# Case study: a nanobody against an IS3 family transposase

The target was an IS3 family transposase from Gammaproteobacteria, possibly a single domain of the full protein. The site was a glutamate-rich helical surface and an adjoining loop, where acidic side chains lay among aromatic and other nonpolar ones. The binder was a nanobody (VHH) of 126 residues. All structures and binding outcomes described here were predicted by computer, and none was measured.

Target sequence: MGKIAENTLNREFTAQKPNQKWVTDVTEFKVGSEKVYLSPMIDLYNQEVISYEVRKSVALPLVTNMLRTATAKLKPNEKPIVHSDQGWQYQNTQYQKHLKEKGLQQSMSRKGNCLDNAVAENFFGILKSEMYHNETFIDANELIENIKEYIHYYNNERIKLKLKGLSPIQYRNQALAAA

Starting nanobody: QVQLQESGGGLVQAGGSLRLSCAASERSVSDYNMGWFRQGPGKEREFAAAITRYVGTTYYADSVKGRFTISRDNDKNTVYLQMNSLKPDDTAVYYCAANDAPTLVRYYEPSAYDYWGQGTQVTVSS

Folding the sequences together gives this model.
Amino acid sequence: MGKIAENTLNREFTAQKPNQKWVTDVTEFKVGSEKVYLSPMIDLYNQEVISYEVRKSVALPLVTNMLRTATAKLKPNEKPIVHSDQGWQYQNTQYQKHLKEKGLQQSMSRKGNCLDNAVAENFFGILKSEMYHNETFIDANELIENIKEYIHYYNNERIKLKLKGLSPIQYRNQALAAA
Amino acid sequence: QVQLQESGGGLVQAGGSLRLSCAASERSVSDYNMGWFRQGPGKEREFAAAITRYVGTTYYADSVKGRFTISRDNDKNTVYLQMNSLKPDDTAVYYCAANDAPTLVRYYEPSAYDYWGQGTQVTVSS
């Protein structure tokens, strides 16, 4: 078991460029007697979900596959701080080894400090209120596929006032063109 | 107000194949979740296949799994239903359907879809 990382975000949950600060968390859904877990990586620059894993199991691949997909997209000069709570999955030596191999700094919230992970909680709230709470799903597989559909919509088409009326991806693309 | 027109139906012997086309106009098929439904003689309209708007996840009724394939060609603005190993029980009018919701919940229910084609007849002889 690895160690608890310092809180290097220190309440600075804004970023000036893509791939400077990432946050991650896990949320649970119920469908009948089954459960589904979603593990996203969210860029603090534009609140984009840059990677995710969704499974019926909370086992380690839920977070390690998500992390590997996220970090595979990085350019050599991009070294985001990766922030989470103190969950066992983020203290796991495989998770921490991958961060070290990529040269990335890990950050963790202090116990009981919900403000440090508010971006992830807000994303989960939006997803659940818009897609999940008012719907009935036939089974876990239908829910999983609708989570995937929703995240694509969220990134590409769901406009946000905080992003000047653009979707997360539109906002990032506008910033890249202006450079 | 997408408009949908099915084609490719006809008479085929059991064991044969057909490909149905659903051509869209006025809007791009890439903006819709798409489905195929069918209505056999004296039966209610039933789900056959669907493909989701963004990810392209496919769903099939148990009665057609392994024999039917739904696909989408954005360049031709068309959705296809490839039907192989056809059986007399596949005889029906086949309808293309669409909705533009961000997700596709209850993909198997006709009420989930807002736009419908007029249908194409498929008849499978023994």

Residues are numbered sequentially along each chain, without an antibody numbering scheme. At the start, the nanobody's CDR2 loop lay along the target helix from Glu145 to Glu157, while CDR3 reached from that helix to the loop carrying Glu135, Phe137 and Ile138. Every swap was made in the nanobody and compared with the running best, initially the starting design.

## Round 1: Arg53Lys and Thr103Ser

Arg53 in CDR2 formed a salt bridge with target Glu157, and Thr103 in CDR3 rested against target Met131, Asn146, Glu149 and Tyr150. With both swaps, predicted affinity decreased, and the starting design was kept.

Lys53 lost the bridge and only grazed Glu149. Ser103 hydrogen-bonded to Asn146 but touched none of threonine's other partners. Shorter reach at either position could explain the loss.

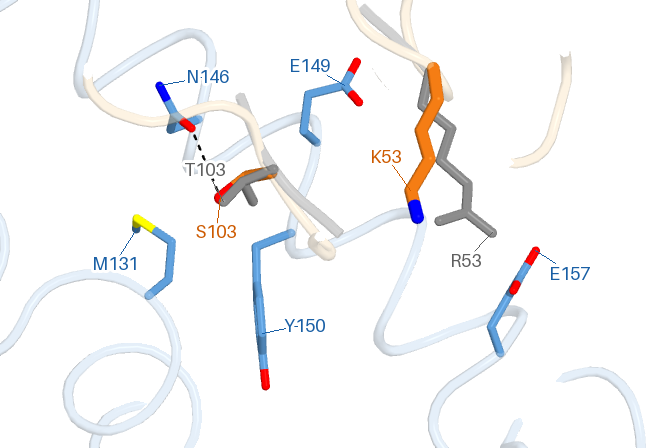
Arg53Lys and Thr103Ser are shown with target Met131, Asn146, Glu149, Tyr150 and Glu157, with old side chains in gray, new ones in orange and target residues in blue. Only one of the repeated predictions is pictured each time, with dashes for its possible hydrogen bonds; the text counts only contacts that most of the models share.

## Round 2: Leu104Asp

Leu104 in CDR3 hydrogen-bonded to target Asn146 through its backbone. Aspartate brought a large decrease in predicted affinity and was discarded.

The variant could not be placed reliably on the target. A carboxylate near target Glu145 and Glu149 may have been repelled, or the loop may have needed leucine's bulk.

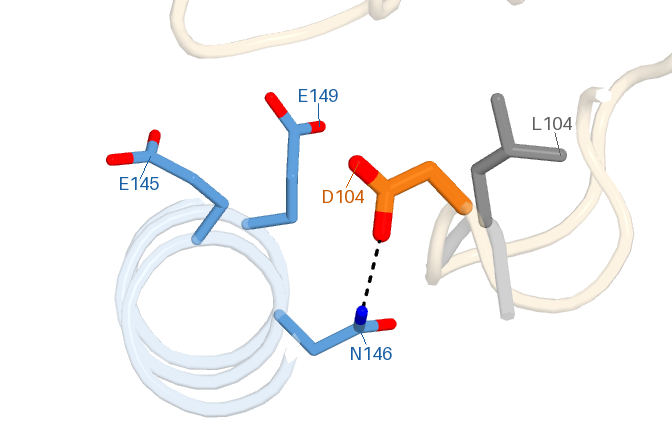
Leu104Asp is shown with target Glu145, Asn146 and Glu149.

## Round 3: Thr103Ile

Thr103 sat against target Met131, Asn146, Glu149 and Tyr150. Predicted affinity increased with isoleucine, and this design became the running best.

Ile103 touched the same residues. Elsewhere, binder Tyr107 gained contact with target Ile138, while binder Arg106 lost its backbone hydrogen bond to target Glu142. Isoleucine keeps threonine's branched shape but is larger and nonpolar, which probably suited the methionine and the tyrosine ring.

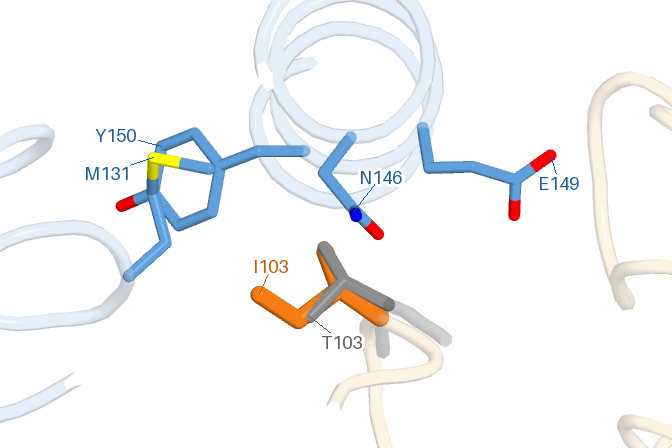
Thr103Ile is shown with target Met131, Asn146, Glu149 and Tyr150.

## Round 4: Thr52Asn

Thr52 in CDR2 lay against target Glu149 and hydrogen-bonded to it. Asparagine sharply decreased predicted affinity, so threonine stayed.

No dependable binding arrangement emerged. Asparagine can also donate hydrogen bonds, but its longer, flat amide may not have fitted where the compact hydroxyl did.

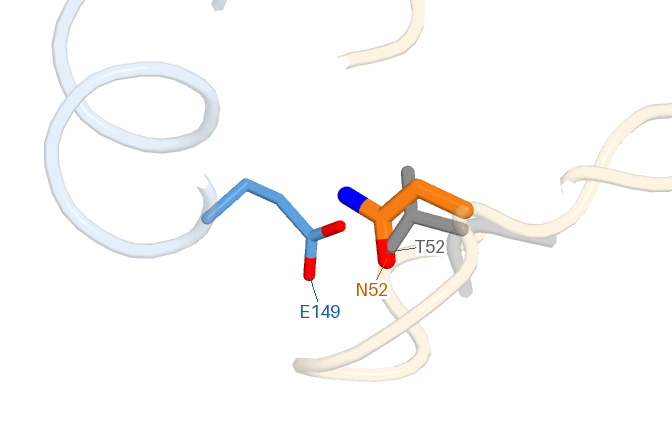
Thr52Asn is shown with target Glu149.

## Round 5: Tyr54Arg

Tyr54 in CDR2 spanned target Glu149, His152, Tyr153 and Glu157, with a hydrogen bond to Glu157 and another from its backbone to Glu149. The swap produced a steep decrease in predicted affinity and was dropped.

Arg54 kept the backbone bond and most of the packing, and formed a salt bridge with Glu157. Binder Arg106 also regained its bond to target Glu142. These contacts did not explain the loss, although a flexible, charged chain may have been a poor substitute for a rigid ring beside His152 and Tyr153.

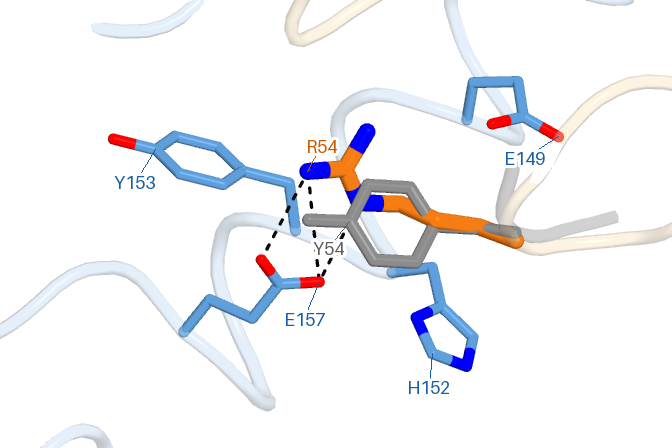
Tyr54Arg is shown with target Glu149, His152, Tyr153 and Glu157.

## Round 6: Val55Leu and Thr57His

In CDR2, Val55 touched target Lys148 and Glu149, bonding to the latter through its backbone, while Thr57 touched and hydrogen-bonded to target Glu145. Together the swaps increased predicted affinity, and both entered the running best.

Leu55 retained valine's contacts and extended to target His152. His57 leaned on Glu145 without the hydrogen bond, and binder Tyr59 settled against target Glu142. Broader coverage of the helix plausibly helped, but neither swap could be credited alone.

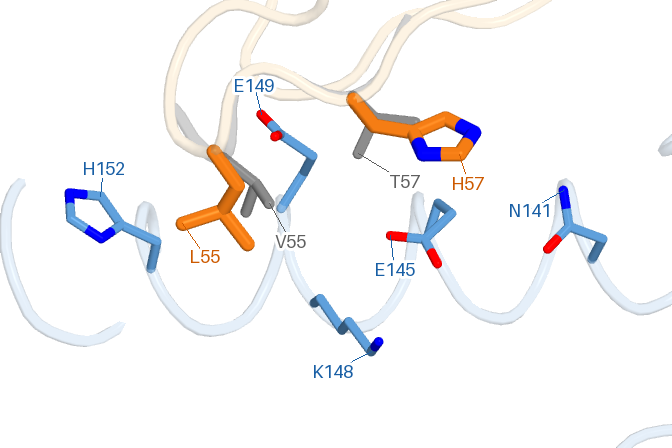
Val55Leu and Thr57His are shown with target Asn141, Glu145, Lys148, Glu149 and His152.

## Round 7: Gly56His

Gly56 in CDR2 made only glancing contact with target Glu149. Predicted affinity was essentially unchanged with histidine, and glycine was retained.

His56 was just as peripheral, suggesting that there was room for a side chain but little for it to engage.

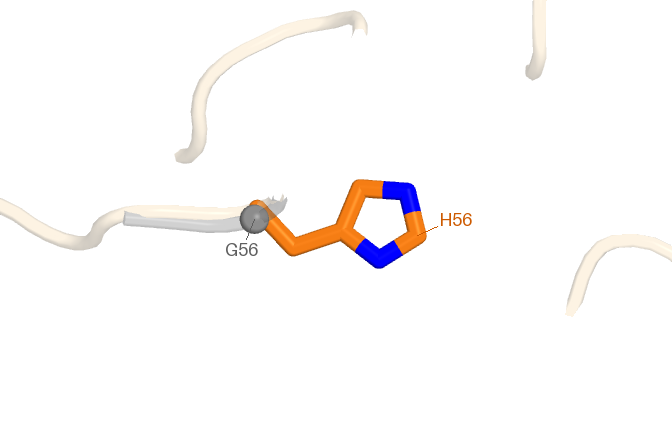
Gly56His is shown, with no target residue close enough to be drawn.

## Round 8: Val105Pro

Val105 in CDR3 rested on Glu135 and Phe137 of the target loop. Proline gave an increase in predicted affinity and was carried forward in the running best.

Pro105 kept both contacts. Binder Arg106 recovered its backbone bond to target Glu142, while binder Tyr59 drew away from that glutamate. Proline restricts the backbone, so it may have held CDR3 in a suitable shape while presenting a nonpolar ring to Phe137.

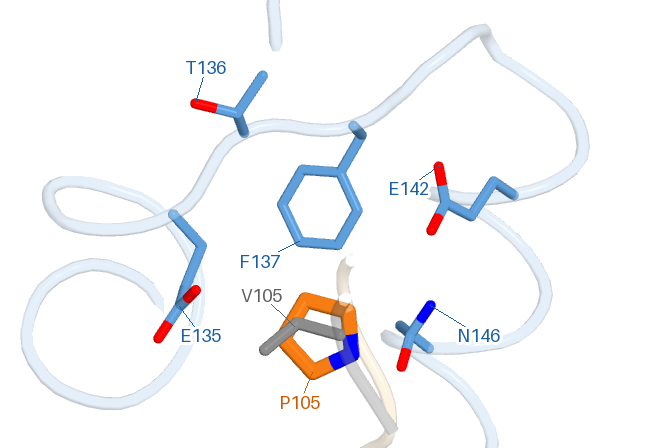
Val105Pro is shown with target Glu135, Thr136, Phe137, Glu142 and Asn146.

## Round 9: Leu55Phe

Leu55 lay across target Lys148, Glu149 and His152, with its backbone bonded to Glu149. Phenylalanine left predicted affinity about level, so leucine remained.

Phe55 made the same contacts. At target Glu142, binder Tyr59 returned and the bond from binder Arg106 disappeared. The ring apparently fitted but offered no advantage over leucine.

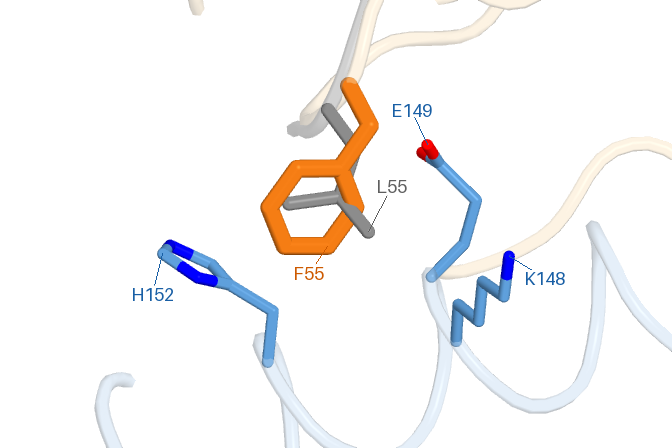
Leu55Phe is shown with target Lys148, Glu149 and His152.

## Round 10: Leu55Asn

The same leucine, covering target Lys148, Glu149 and His152, was next replaced by asparagine. Predicted affinity decreased greatly, and the swap was set aside.

The position of the binder became uncertain. Since valine, leucine and phenylalanine had all been accommodated, the likely requirement was a nonpolar surface against the hydrocarbon portions of the lysine and glutamate.

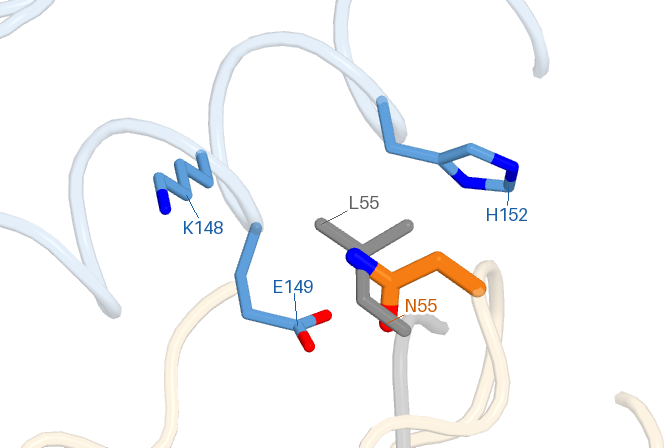
Leu55Asn is shown with target Lys148, Glu149 and His152.

## Round 11: Tyr59Arg

Tyr59 in CDR2 only brushed target Glu142, Glu145 and Asn146. A decrease in predicted affinity followed the swap, leaving the running best as it was.

Arg59 formed a salt bridge with Glu145, so the contacts gave no clear reason. An exposed ion pair may not have repaid the cost of shedding water and immobilizing a long side chain.

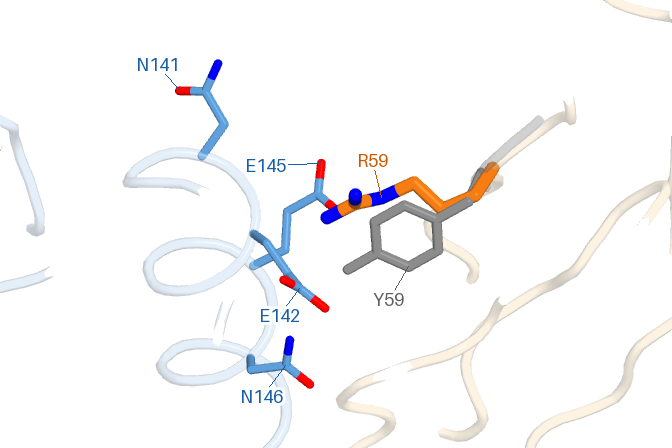
Tyr59Arg is shown with target Asn141, Glu142, Glu145 and Asn146.

## Round 12: Tyr54Met

Tyr54 still covered target Glu149, His152, Tyr153 and Glu157, hydrogen-bonding to both glutamates. Methionine decreased predicted affinity, though less than arginine had, and was not kept.

Met54 preserved the packing and the backbone bond to Glu149 but lost the bond to Glu157. Binder Tyr107 also lost touch with target Ile138. Taken with the arginine result, this suggested a preference for an uncharged ring with a polar tip.

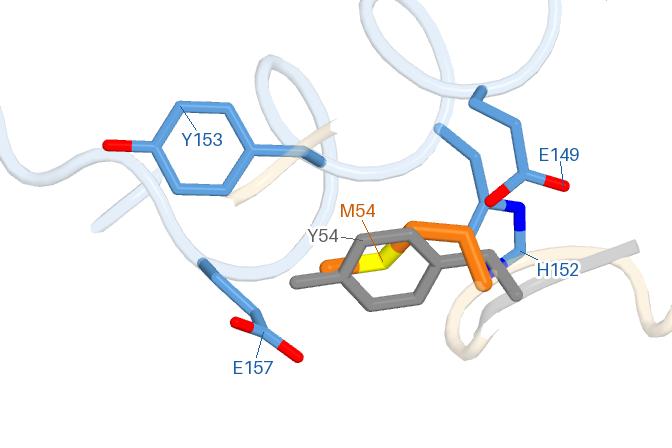
Tyr54Met is shown with target Glu149, His152, Tyr153 and Glu157.

## Round 13: Asn33Ala

Asn33 in CDR1 scarcely reached target Glu149. With alanine, the decrease in predicted affinity was large, and asparagine stayed.

The complex could not be modelled with confidence. So slight a contact did not account for this, and Asn33 may instead have supported the neighboring binding loops.

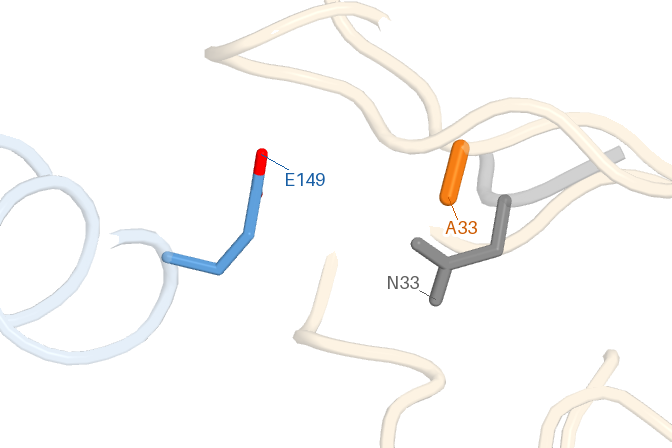
Asn33Ala is shown with target Glu149.

## Round 14: Thr52Ile and Ile103Met

Thr52 was hydrogen-bonded to target Glu149, and Ile103 by now lay against target Met131, Asn146 and Tyr150. The pair of swaps decreased predicted affinity severely, and neither was adopted.

No trustworthy placement was found. Losing the Thr52 hydroxyl was a plausible cause, consistent with the asparagine result, but methionine's separate effect remained unknown.

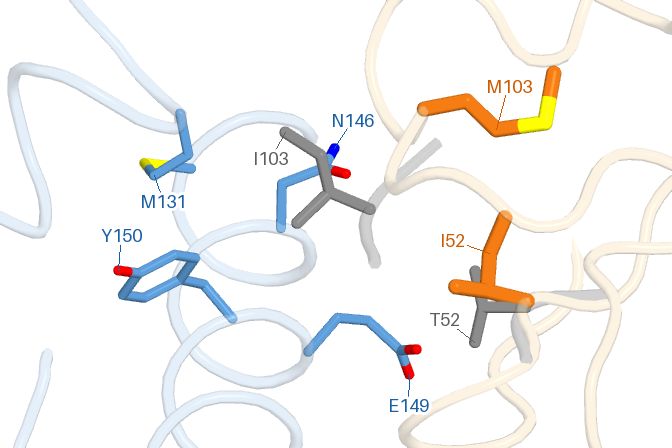
Thr52Ile and Ile103Met are shown laid onto the earlier design's pose, with target Met131, Asn146, Glu149 and Tyr150.

## Round 15: Leu104Gly

Leu104 still bonded to target Asn146 through its backbone. Predicted affinity showed a marked decrease with glycine, which was rejected.

The binding geometry was again unresolved. Glycine could in principle make the same bond and adds no charge, so repulsion alone could not explain both results here. Leucine probably helped to shape or support CDR3.

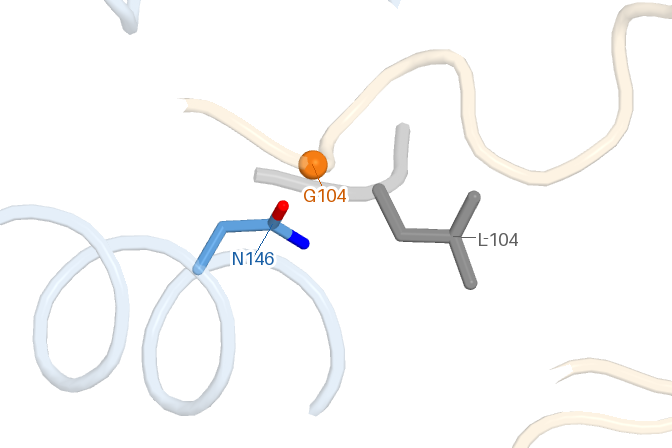
Leu104Gly is shown with target Asn146.

## The final design

The overall best came from round 8 and carried Val55Leu, Thr57His, Thr103Ile and Val105Pro. Its interface was confidently modelled, and its predicted affinity showed a large increase over the start.

Final nanobody: QVQLQESGGGLVQAGGSLRLSCAASERSVSDYNMGWFRQGPGKEREFAAAITRYLGHTYYADSVKGRFTISRDNDKNTVYLQMNSLKPDDTAVYYCAANDAPILPRYYEPSAYDYWGQGTQVTVSS

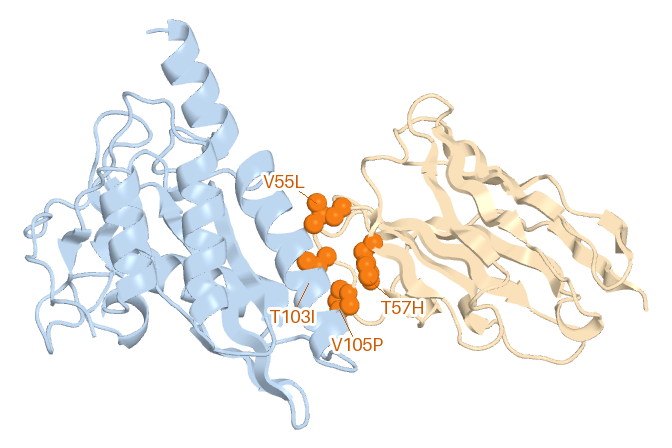
The whole final complex is shown with the target in pale blue, the binder in pale orange and the side chains that differ from the start as orange spheres.

## What the target wanted from a binder

The predictions favored a CDR2 fitted closely around target Glu149, with threonine's hydroxyl at binder position 52, tyrosine at 54 reaching toward target Glu157, and leucine or phenylalanine at 55. Binder Arg53 bridged to target Glu157 and His57 rested on target Glu145, though neither position was varied alone.

In CDR3, they favored branched, nonpolar isoleucine at 103 against target Met131 and Tyr150, leucine at 104, and proline at 105 beside target Phe137. Binder Pro102, Arg106, Tyr107 and Tyr108 completed the interface but were untested.

The predictions argued against asparagine at 52 or 55, methionine at 54, aspartate or glycine at 104, and trimming Asn33 to alanine. Despite the acidic site, arginines at 54 and 59 decreased predicted affinity even when they formed salt bridges. The favored changes were those that appeared to improve nonpolar fit and loop shape while preserving the hydrogen bonds to Glu149.